# Reshaping a minibinder for the edge of a β-sheet

How do you hold on to a surface that offers backbone, charge and grease side by side? Our site has a β-strand, a turn made of an aspartate and two glycines, and a neighbouring patch of hydrophobic side chains. A binder has to cover that surface while compensating each polar group for the water it displaces.

The target is a dinitrogenase iron-molybdenum cofactor biosynthesis domain-containing protein from Pyrobaculum.

Here is its sequence: MRILVPVEKPMGLESPISEEFGEAPYFAIVTDGGVQILTNEEVMRSFRHKWEAIVALKPDVVITKEIGRPAYQALRSRGVRIYLAEGATLKEVLEKLRRGELEEFPPELVHEPRHRH

And here is our starting binder, 74 residues in three helices: SELAERRRRFEEEQERLYEEFKRRARRAPESERRRIFEEYHELIRRLAREMGLEGYVEFDFEIMYFLFELELRR

The predicted pose of the binder on its target:
């Protein structure tokens, strides 16, 4: 199981949740191998489009405060579950996921991409 | 870089151990799953320490055990 969460600072489980997805400064990758934090550059460097880079991480779950249409469609078409982030930190959102307290990301909140990187 | 190479080596070994422990857990009674995962968890924590990755990989038993249980249901 691989969980992808955009975060604002590289503080492990105490990392603040980012307000951005594609433009988040960092991404937390949470697996049975632990919590690792990657920079946006580390994730996006090889890809023309942000959604391609996100899909290449092979997440099973994404937890985010916002998401653009291209990434949303690419993830959902691959069976990825997308949750609306509720909580201040990575640990808080992961605990809510464990307790079944997160809602699926509402399709009506999906937006057009702000940047084409 | 040396750090990226250490990360890759860690992930390769962690994935090998994970597959082995996942197979063990699937064959065991449900009551044994937590104990089996605890053994795996200690092994990967030790591996990360031995490879100098303590500042780059963080572990949380309850969160990672939750992910393990979800994986066993798949």
């Amino acid at each position: 199981m691989r969980i992808l969460v955009p975060v604002e600072k590289p503080m492990g489980l105490e990392s603040p949740i980012s307000e951005e997805f594609g433009e988040a400064p960092y991404f937390a990758i949470v697996t049975d191998g632990g919590v690792q934090i990657l920079t946006n550059e580390e994730v996006m460097r090889s890809f023309r489009h942000k959604w391609e880079a996100i899909v290449a991480l092979k997440p099973d779950v994404v937890i985010t405060k916002e998401i653009g249409r291209p990434a949303y469609q690419a993830l959902r078409s691959r069976g990825v579950r997308i949750y609306l982030a509720e909580g201040a930190t990575l640990k808080e959102v992961l605990e809510k996921l464990r307790r079944g307290e997160l809602e699926e990301f509402p399709p009506e909140l999906v937006h057009e991409p702000r940047h084409r990187h | 870089s040396e750090l990226a190479e250490r990360r890759r080596r860690f992930e390769e070994e962690q994935e090998r151990l994970y597959e082995e422990f996942k197979r063990r857990a699937r064959r065991a009674p449900e009551s044994e799953r937590r104990r089996i995962f605890e053994e795996y968890h200690e092994l990967i924590r030790r591996l990360a320490r031995e490879m100098g990755l303590e500042g780059y990989v963080e572990f949380d038993f309850e969160i990672m055990y939750f992910l393990f249980e979800l994986e066993l249901r798949r």

The structures, and the effect of every edit, are inferred by computation rather than measured.

At the outset, the binder's first two helices reach the target's turn at Asp32 and Gly33. A binder loop runs along target Val35 and Gln36, and helix 3 covers the patch around target Ile3, Val30 and Leu97. Every edit is to the binder, and each mutant is built on and compared with the best design so far, which I call the reference.

## 1. Leucine 67 to isoleucine

The predicted consequence of this edit is weakened binding. In helix 3, Leu67 rests against target Met1, Ile3, Val30 and Thr31. Isoleucine lets go of Met1, and the salt bridge from binder Arg74 to target Asp60 also disappears. Branching closer to the backbone may fit less well in these surroundings, and we keep the starting design.

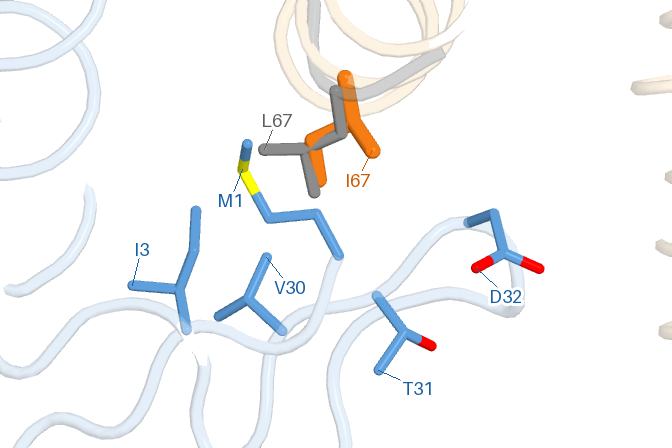
Leucine 67 to isoleucine, with the old side chain gray, the new one orange, and target residues including Met1, Ile3 and Val30 blue. Each close-up shows one of several predicted models, with close polar atoms joined by dashes; the text follows the consensus of the predictions, so the two can differ.

## 2. Tyrosine 56 to isoleucine, valine 57 to threonine, phenylalanine 66 to tryptophan

Set this mutant against the reference, and the predicted advantage goes heavily to the reference. In the loop, position 56 only grazes the target either way, while Thr57 loses valine's close fit against target Gly34 and Gln36. In helix 3, Trp66 still meets target Leu97 and Arg98, but its neighbour Leu67 leaves target Ile3 and Val30. Two regions loosen, so we cannot blame one edit.

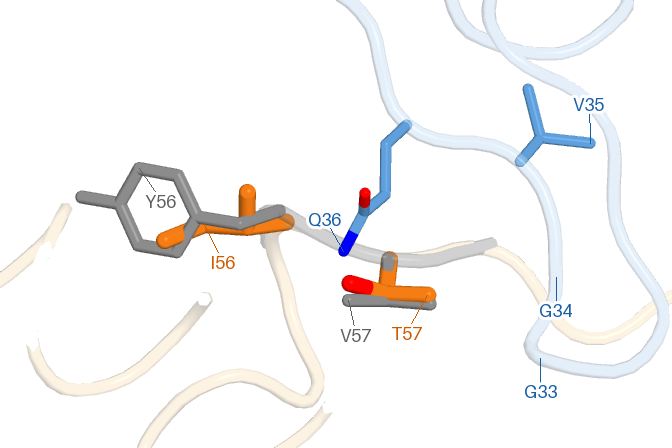
Valine 57 to threonine and tyrosine 56 to isoleucine, beside target Gly33 through Gln36.

## 3. Glutamine 14 to lysine, phenylalanine 66 to tryptophan, leucine 67 to isoleucine

The expected effect of these edits is that binding gets stronger. Lys14, in helix 1, keeps glutamine's contact with target Gly33 and adds a salt bridge to Asp32. Trp66 reaches target Ile3 as well as Leu97 and Arg98, while Ile67 trades target Ile3 for Asp32.

Notice that Ile67 is harmful alone. Perhaps the larger ring fills space that isoleucine leaves, or perhaps the salt bridge outweighs the cost. All three edits go into the new reference.

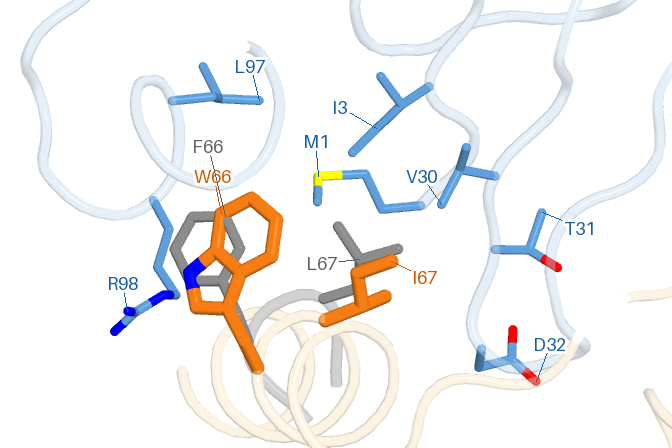
Leucine 67 to isoleucine and phenylalanine 66 to tryptophan, with target Ile3, Val30, Leu97 and Arg98.

## 4. Valine 57 to arginine

Under this edit, interaction with the target is predicted to be strongly disfavoured. Val57 sits against target Gly34 and Gln36, where a long, charged side chain may be hard to accommodate. The mutant has no reliable modelled placement, so that remains an inference.

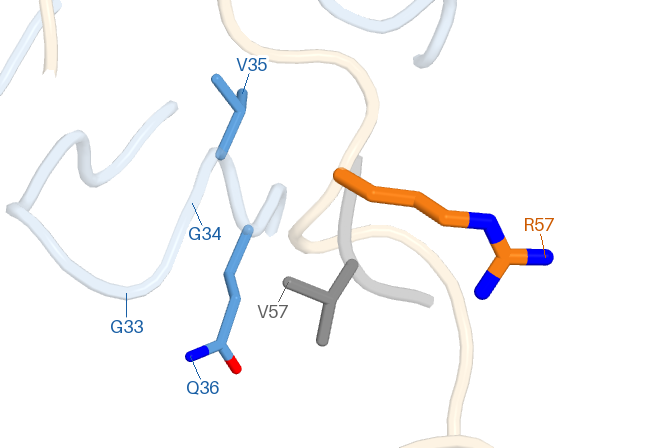
Valine 57 to arginine, laid onto the reference pose near target Gly34 and Gln36.

## 5. Arginine 7 to phenylalanine

The computed consequence here is greatly weakened binding. From helix 1, Arg7 hydrogen-bonds to target Gln36 and leans on Leu38. Phenylalanine merely brushes Gln36, and binder Val57 loses that residue too. The position seems to need arginine's combination of reach and a hydrogen-bonding tip.

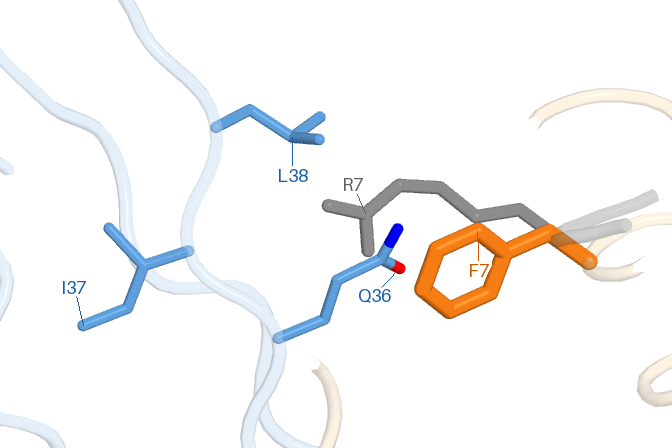
Arginine 7 to phenylalanine, beside target Gln36, Ile37 and Leu38.

## 6. Phenylalanine 10 to threonine, valine 57 to threonine, methionine 64 to histidine

Between mutant and reference, modelled binding favours the reference by a wide margin. Neither threonine holds a steady contact, so Phe10's light touch from helix 1 and Val57's packing both go. In helix 3, His64 gains a hydrogen bond to the backbone of target Thr31 but gives up methionine's contact with Gly33. Binder Arg7 loses its contacts and Lys14 its salt bridge, which suggests that helix 1 shifts.

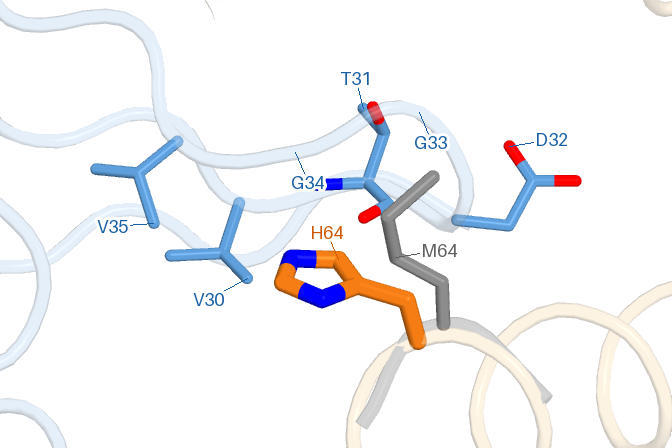
Methionine 64 to histidine, against target Val30 through Val35.

## 7. Lysine 14 to glutamate, phenylalanine 59 to isoleucine, methionine 64 to valine

The predicted effect is that binding gets much weaker. All three original residues, including Phe59 in the loop, touch target Gly33. Glutamate could repel target Asp32, and the smaller side chains could uncover the turn, but without a trustworthy structure we cannot tell.

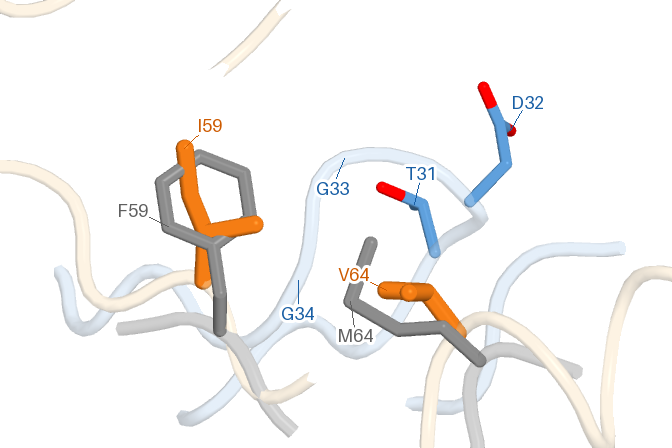
Methionine 64 to valine and phenylalanine 59 to isoleucine, around target Thr31 through Gly34.

## 8. Tyrosine 40 to glutamine

With this edit, we expect the interaction to be sharply disfavoured. Tyr40 reaches from helix 2 to hydrogen-bond with target Asp32, which the shorter glutamine hardly meets. Binder Lys14 loses its salt bridge to the same aspartate, and Arg7 loses its contacts. Tyrosine may therefore help position the turn for the binder's other residues.

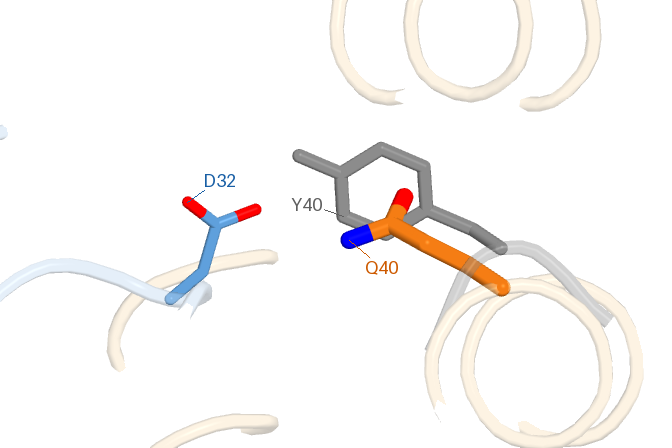
Tyrosine 40 to glutamine, facing target Asp32.

## 9. Tryptophan 66 to glutamine

The consequence, as modelled, is a large loss of binding. Tryptophan spans target Ile3, Leu97 and Arg98, whereas this mutant cannot be placed with confidence. A smaller, polar amide is probably a poor substitute for a broad ring on that mostly nonpolar surface.

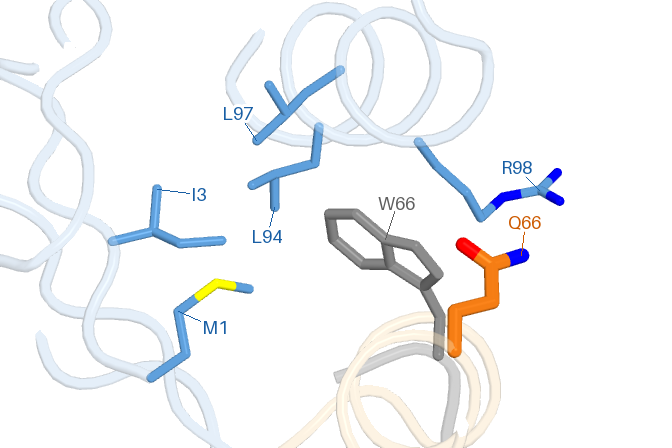
Tryptophan 66 to glutamine, superimposed on the reference pose by target Ile3, Leu97 and Arg98.

## 10. Arginine 7 to glutamate, methionine 64 to asparagine, tryptophan 66 to tyrosine

Compare predicted binding, and the reference comes out far ahead. The mutant's position is uncertain, so we can only reason from the old contacts. These edits reverse a charge near target Gln36, put a short amide at the glycine turn, and shrink the ring over target Ile3. Any of them could contribute.

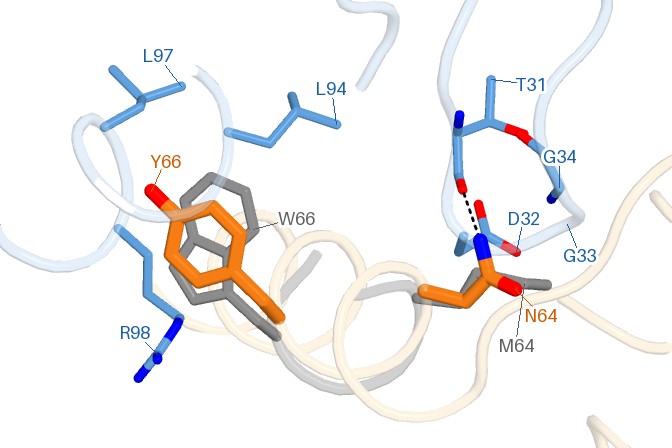
Methionine 64 to asparagine and tryptophan 66 to tyrosine, with target Asp32, Gly33, Leu97 and Arg98.

## 11. Valine 57 to phenylalanine, isoleucine 67 to phenylalanine, leucine 70 to methionine

The expected effect is that binding becomes far weaker. In the reference, Val57 meets target Gly34 and Gln36, while Ile67 and Leu70 in helix 3 share target Met1. The replacements are all hydrophobic, so shape or crowding is a plausible problem, although no dependable complex emerges to show it.

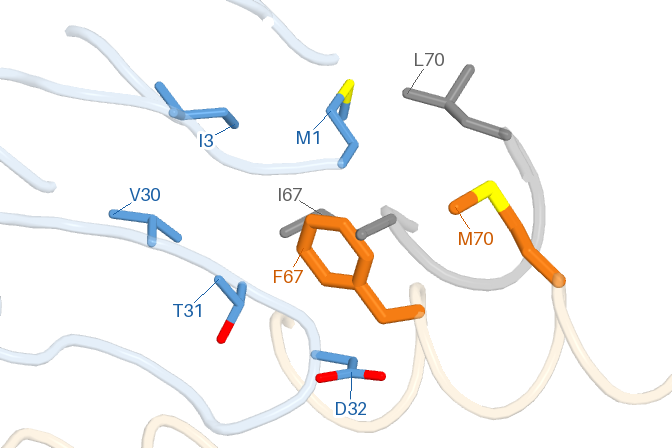
Isoleucine 67 to phenylalanine and leucine 70 to methionine, near target Met1, Ile3 and Val30.

## 12. Arginine 7 to histidine, methionine 64 to isoleucine, glutamate 71 to lysine

In this mutant, interaction is computed to be heavily disfavoured. Histidine has less reach toward target Gln36, and isoleucine puts a branch beside the turn. Lysine removes the helix 3 carboxylate that hydrogen-bonds to the backbone of target Met1. The binding arrangement is unresolved, so these remain candidate explanations.

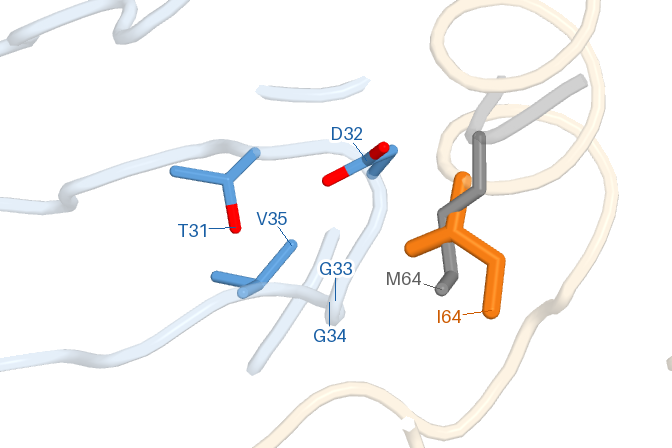
Methionine 64 to isoleucine, beside target Thr31 through Val35.

## 13. Arginine 7 to tyrosine, glutamate 58 to leucine, tryptophan 66 to aspartate

The predicted consequence is severely weakened binding. In the loop, Glu58 hydrogen-bonds to the backbone of target Leu13, which leucine's side chain cannot do. Aspartate brings charge to the hydrophobic patch, and Arg7 is gone as well. With no credible placement, we cannot separate these costs.

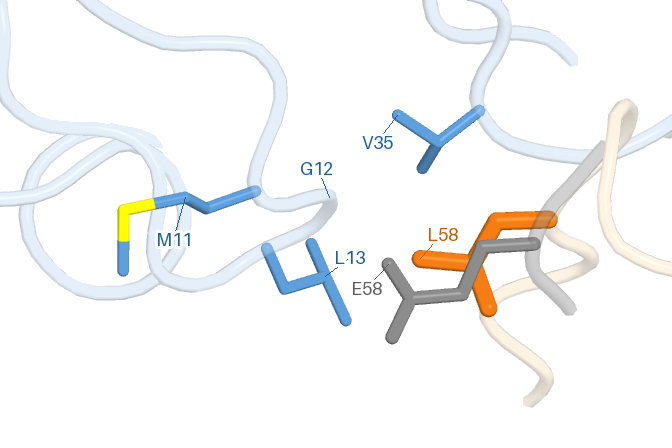
Glutamate 58 to leucine, laid onto the reference pose by target Gly12, Leu13 and Val35.

## 14. Phenylalanine 10 to valine

Against the reference, this mutant is at a large predicted disadvantage. Phe10 only skims target Gly33 and Gln36, and valine makes no lasting contact, so direct packing explains little. But binder Arg7 loses target Gln36 and Leu38, and Lys14 loses its salt bridge. I infer that the ring helps hold helix 1 in place.

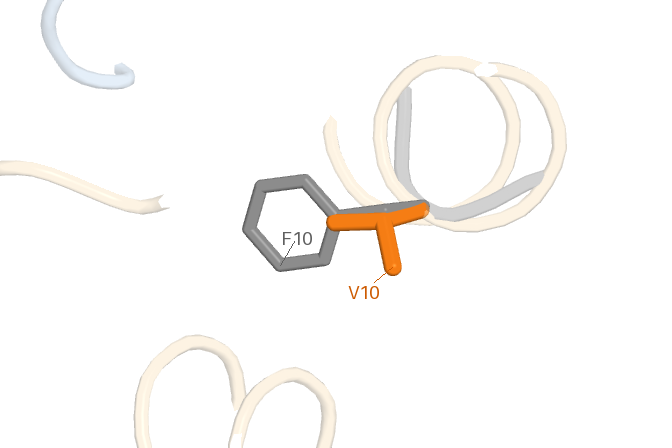
Phenylalanine 10 to valine, with the old binder laid onto the new pose and no target residue near enough to draw.

## 15. Glutamate 58 to phenylalanine

The modelled effect is that binding gets weaker. Phenylalanine keeps the contact with target Gly12 and the backbone-to-backbone hydrogen bond with Val35, but loses both the packing and the hydrogen bond at target Leu13. The surviving backbone pairing may limit the damage.

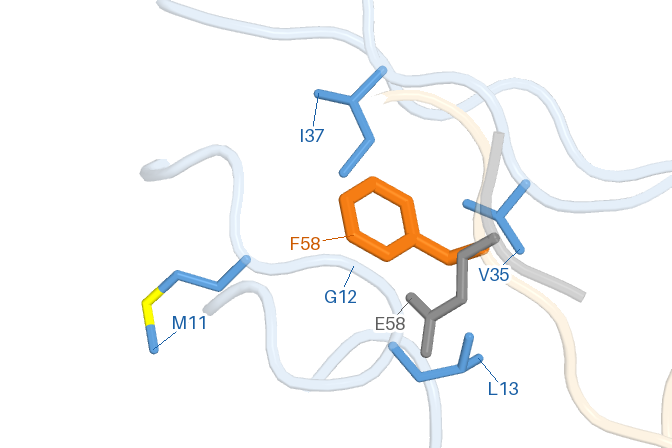
Glutamate 58 to phenylalanine, alongside target Gly12, Leu13 and Val35.

## 16. Lysine 14 to alanine

Under this edit, interaction is predicted to be greatly disfavoured. Alanine loses the salt bridge to target Asp32 and the contact with Gly33, and binder Arg7 no longer hydrogen-bonds to target Gln36. This isolates lysine's importance in the reference, though both its charge and its length may matter.

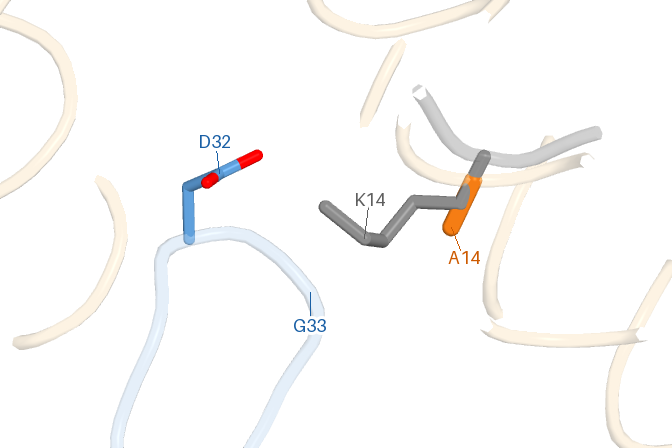
Lysine 14 to alanine, opposite target Asp32 and Gly33.

## 17. Valine 57 to isoleucine

The computed consequence is strengthened binding, and Ile57 joins the reference. Its target partners remain Gly34 and Gln36. One extra carbon probably fills the same space more snugly, without the charge of arginine or the bulk of phenylalanine.

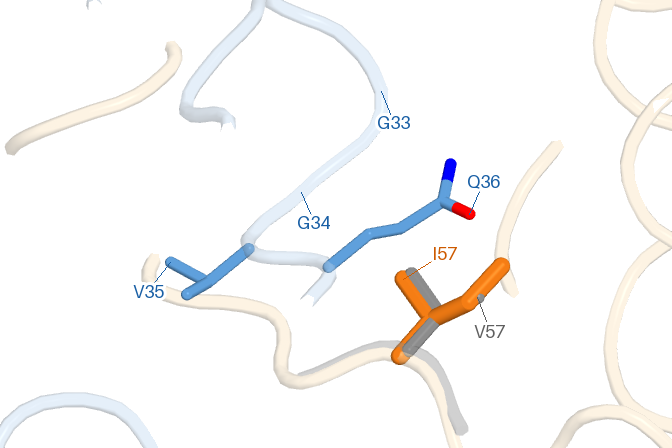
Valine 57 to isoleucine, against target Gly34 and Gln36.

## 18. Glutamate 71 to aspartate

Set against the reference, the mutant has the predicted advantage, and we carry Asp71 forward. Both acids touch target Met1, hydrogen-bond to its backbone and sit near the like charge of target Asp32. A shorter chain might be less costly to hold still, but the contacts do not explain the gain.

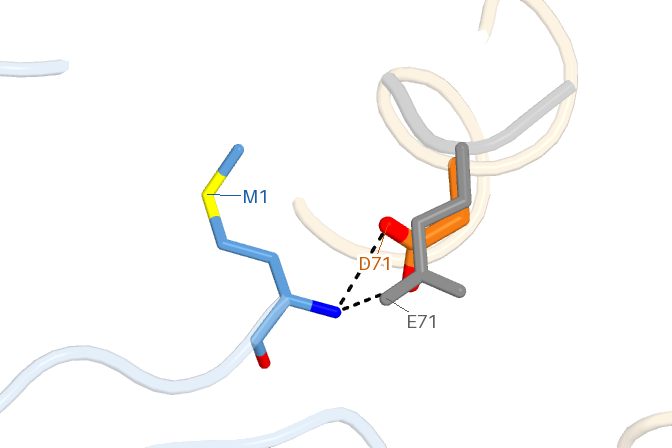
Glutamate 71 to aspartate, next to target Met1.

## What this target asks of a binder

The best design carries Lys14, Ile57, Trp66, Ile67 and Asp71. It is predicted to bind far better than the start, with a confidently modelled interface.

Here is its sequence: SELAERRRRFEEEKERLYEEFKRRARRAPESERRRIFEEYHELIRRLAREMGLEGYIEFDFEIMYWIFELDLRR

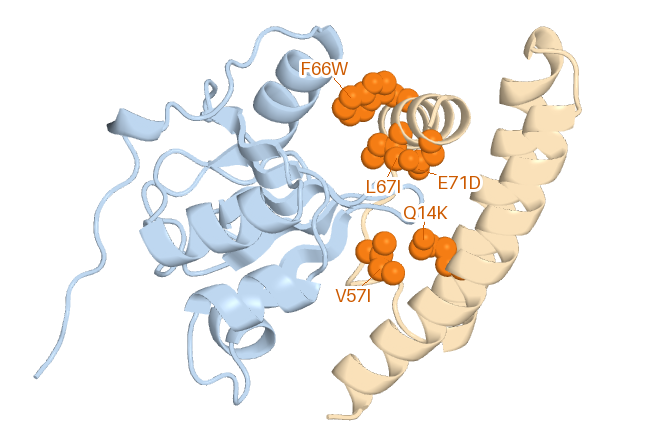
The whole final complex, with the target pale blue, the binder pale orange, and side chains that differ from the start as orange spheres.

At the target's turn, the predictions favour surrounding Asp32 with a long cation at binder position 14 and a far-reaching hydrogen-bond donor, tyrosine, at 40. Flexible Met64 covers the target's glycines. Every mutant replacing it fares badly, though none changes it alone.

Along the target's strand, they favour arginine at binder position 7, a medium-sized branched hydrophobe at 57, and glutamate at 58 to engage the backbone of target Leu13. Binder Phe10 appears to support this arrangement despite making little contact itself.

Over the hydrophobic patch, they favour a broad aromatic ring at binder position 66 and a short acid at 71, beside target Met1. Isoleucine at 67 is supported only in company with Trp66 and Lys14.

Finally, the predictions argue against trimming binder positions 10, 14 or 40, placing arginine at 57, or putting a small polar side chain at 66. They also warn against exchanging the hydrogen-bonding side chains at 7 and 58 for nonpolar rings.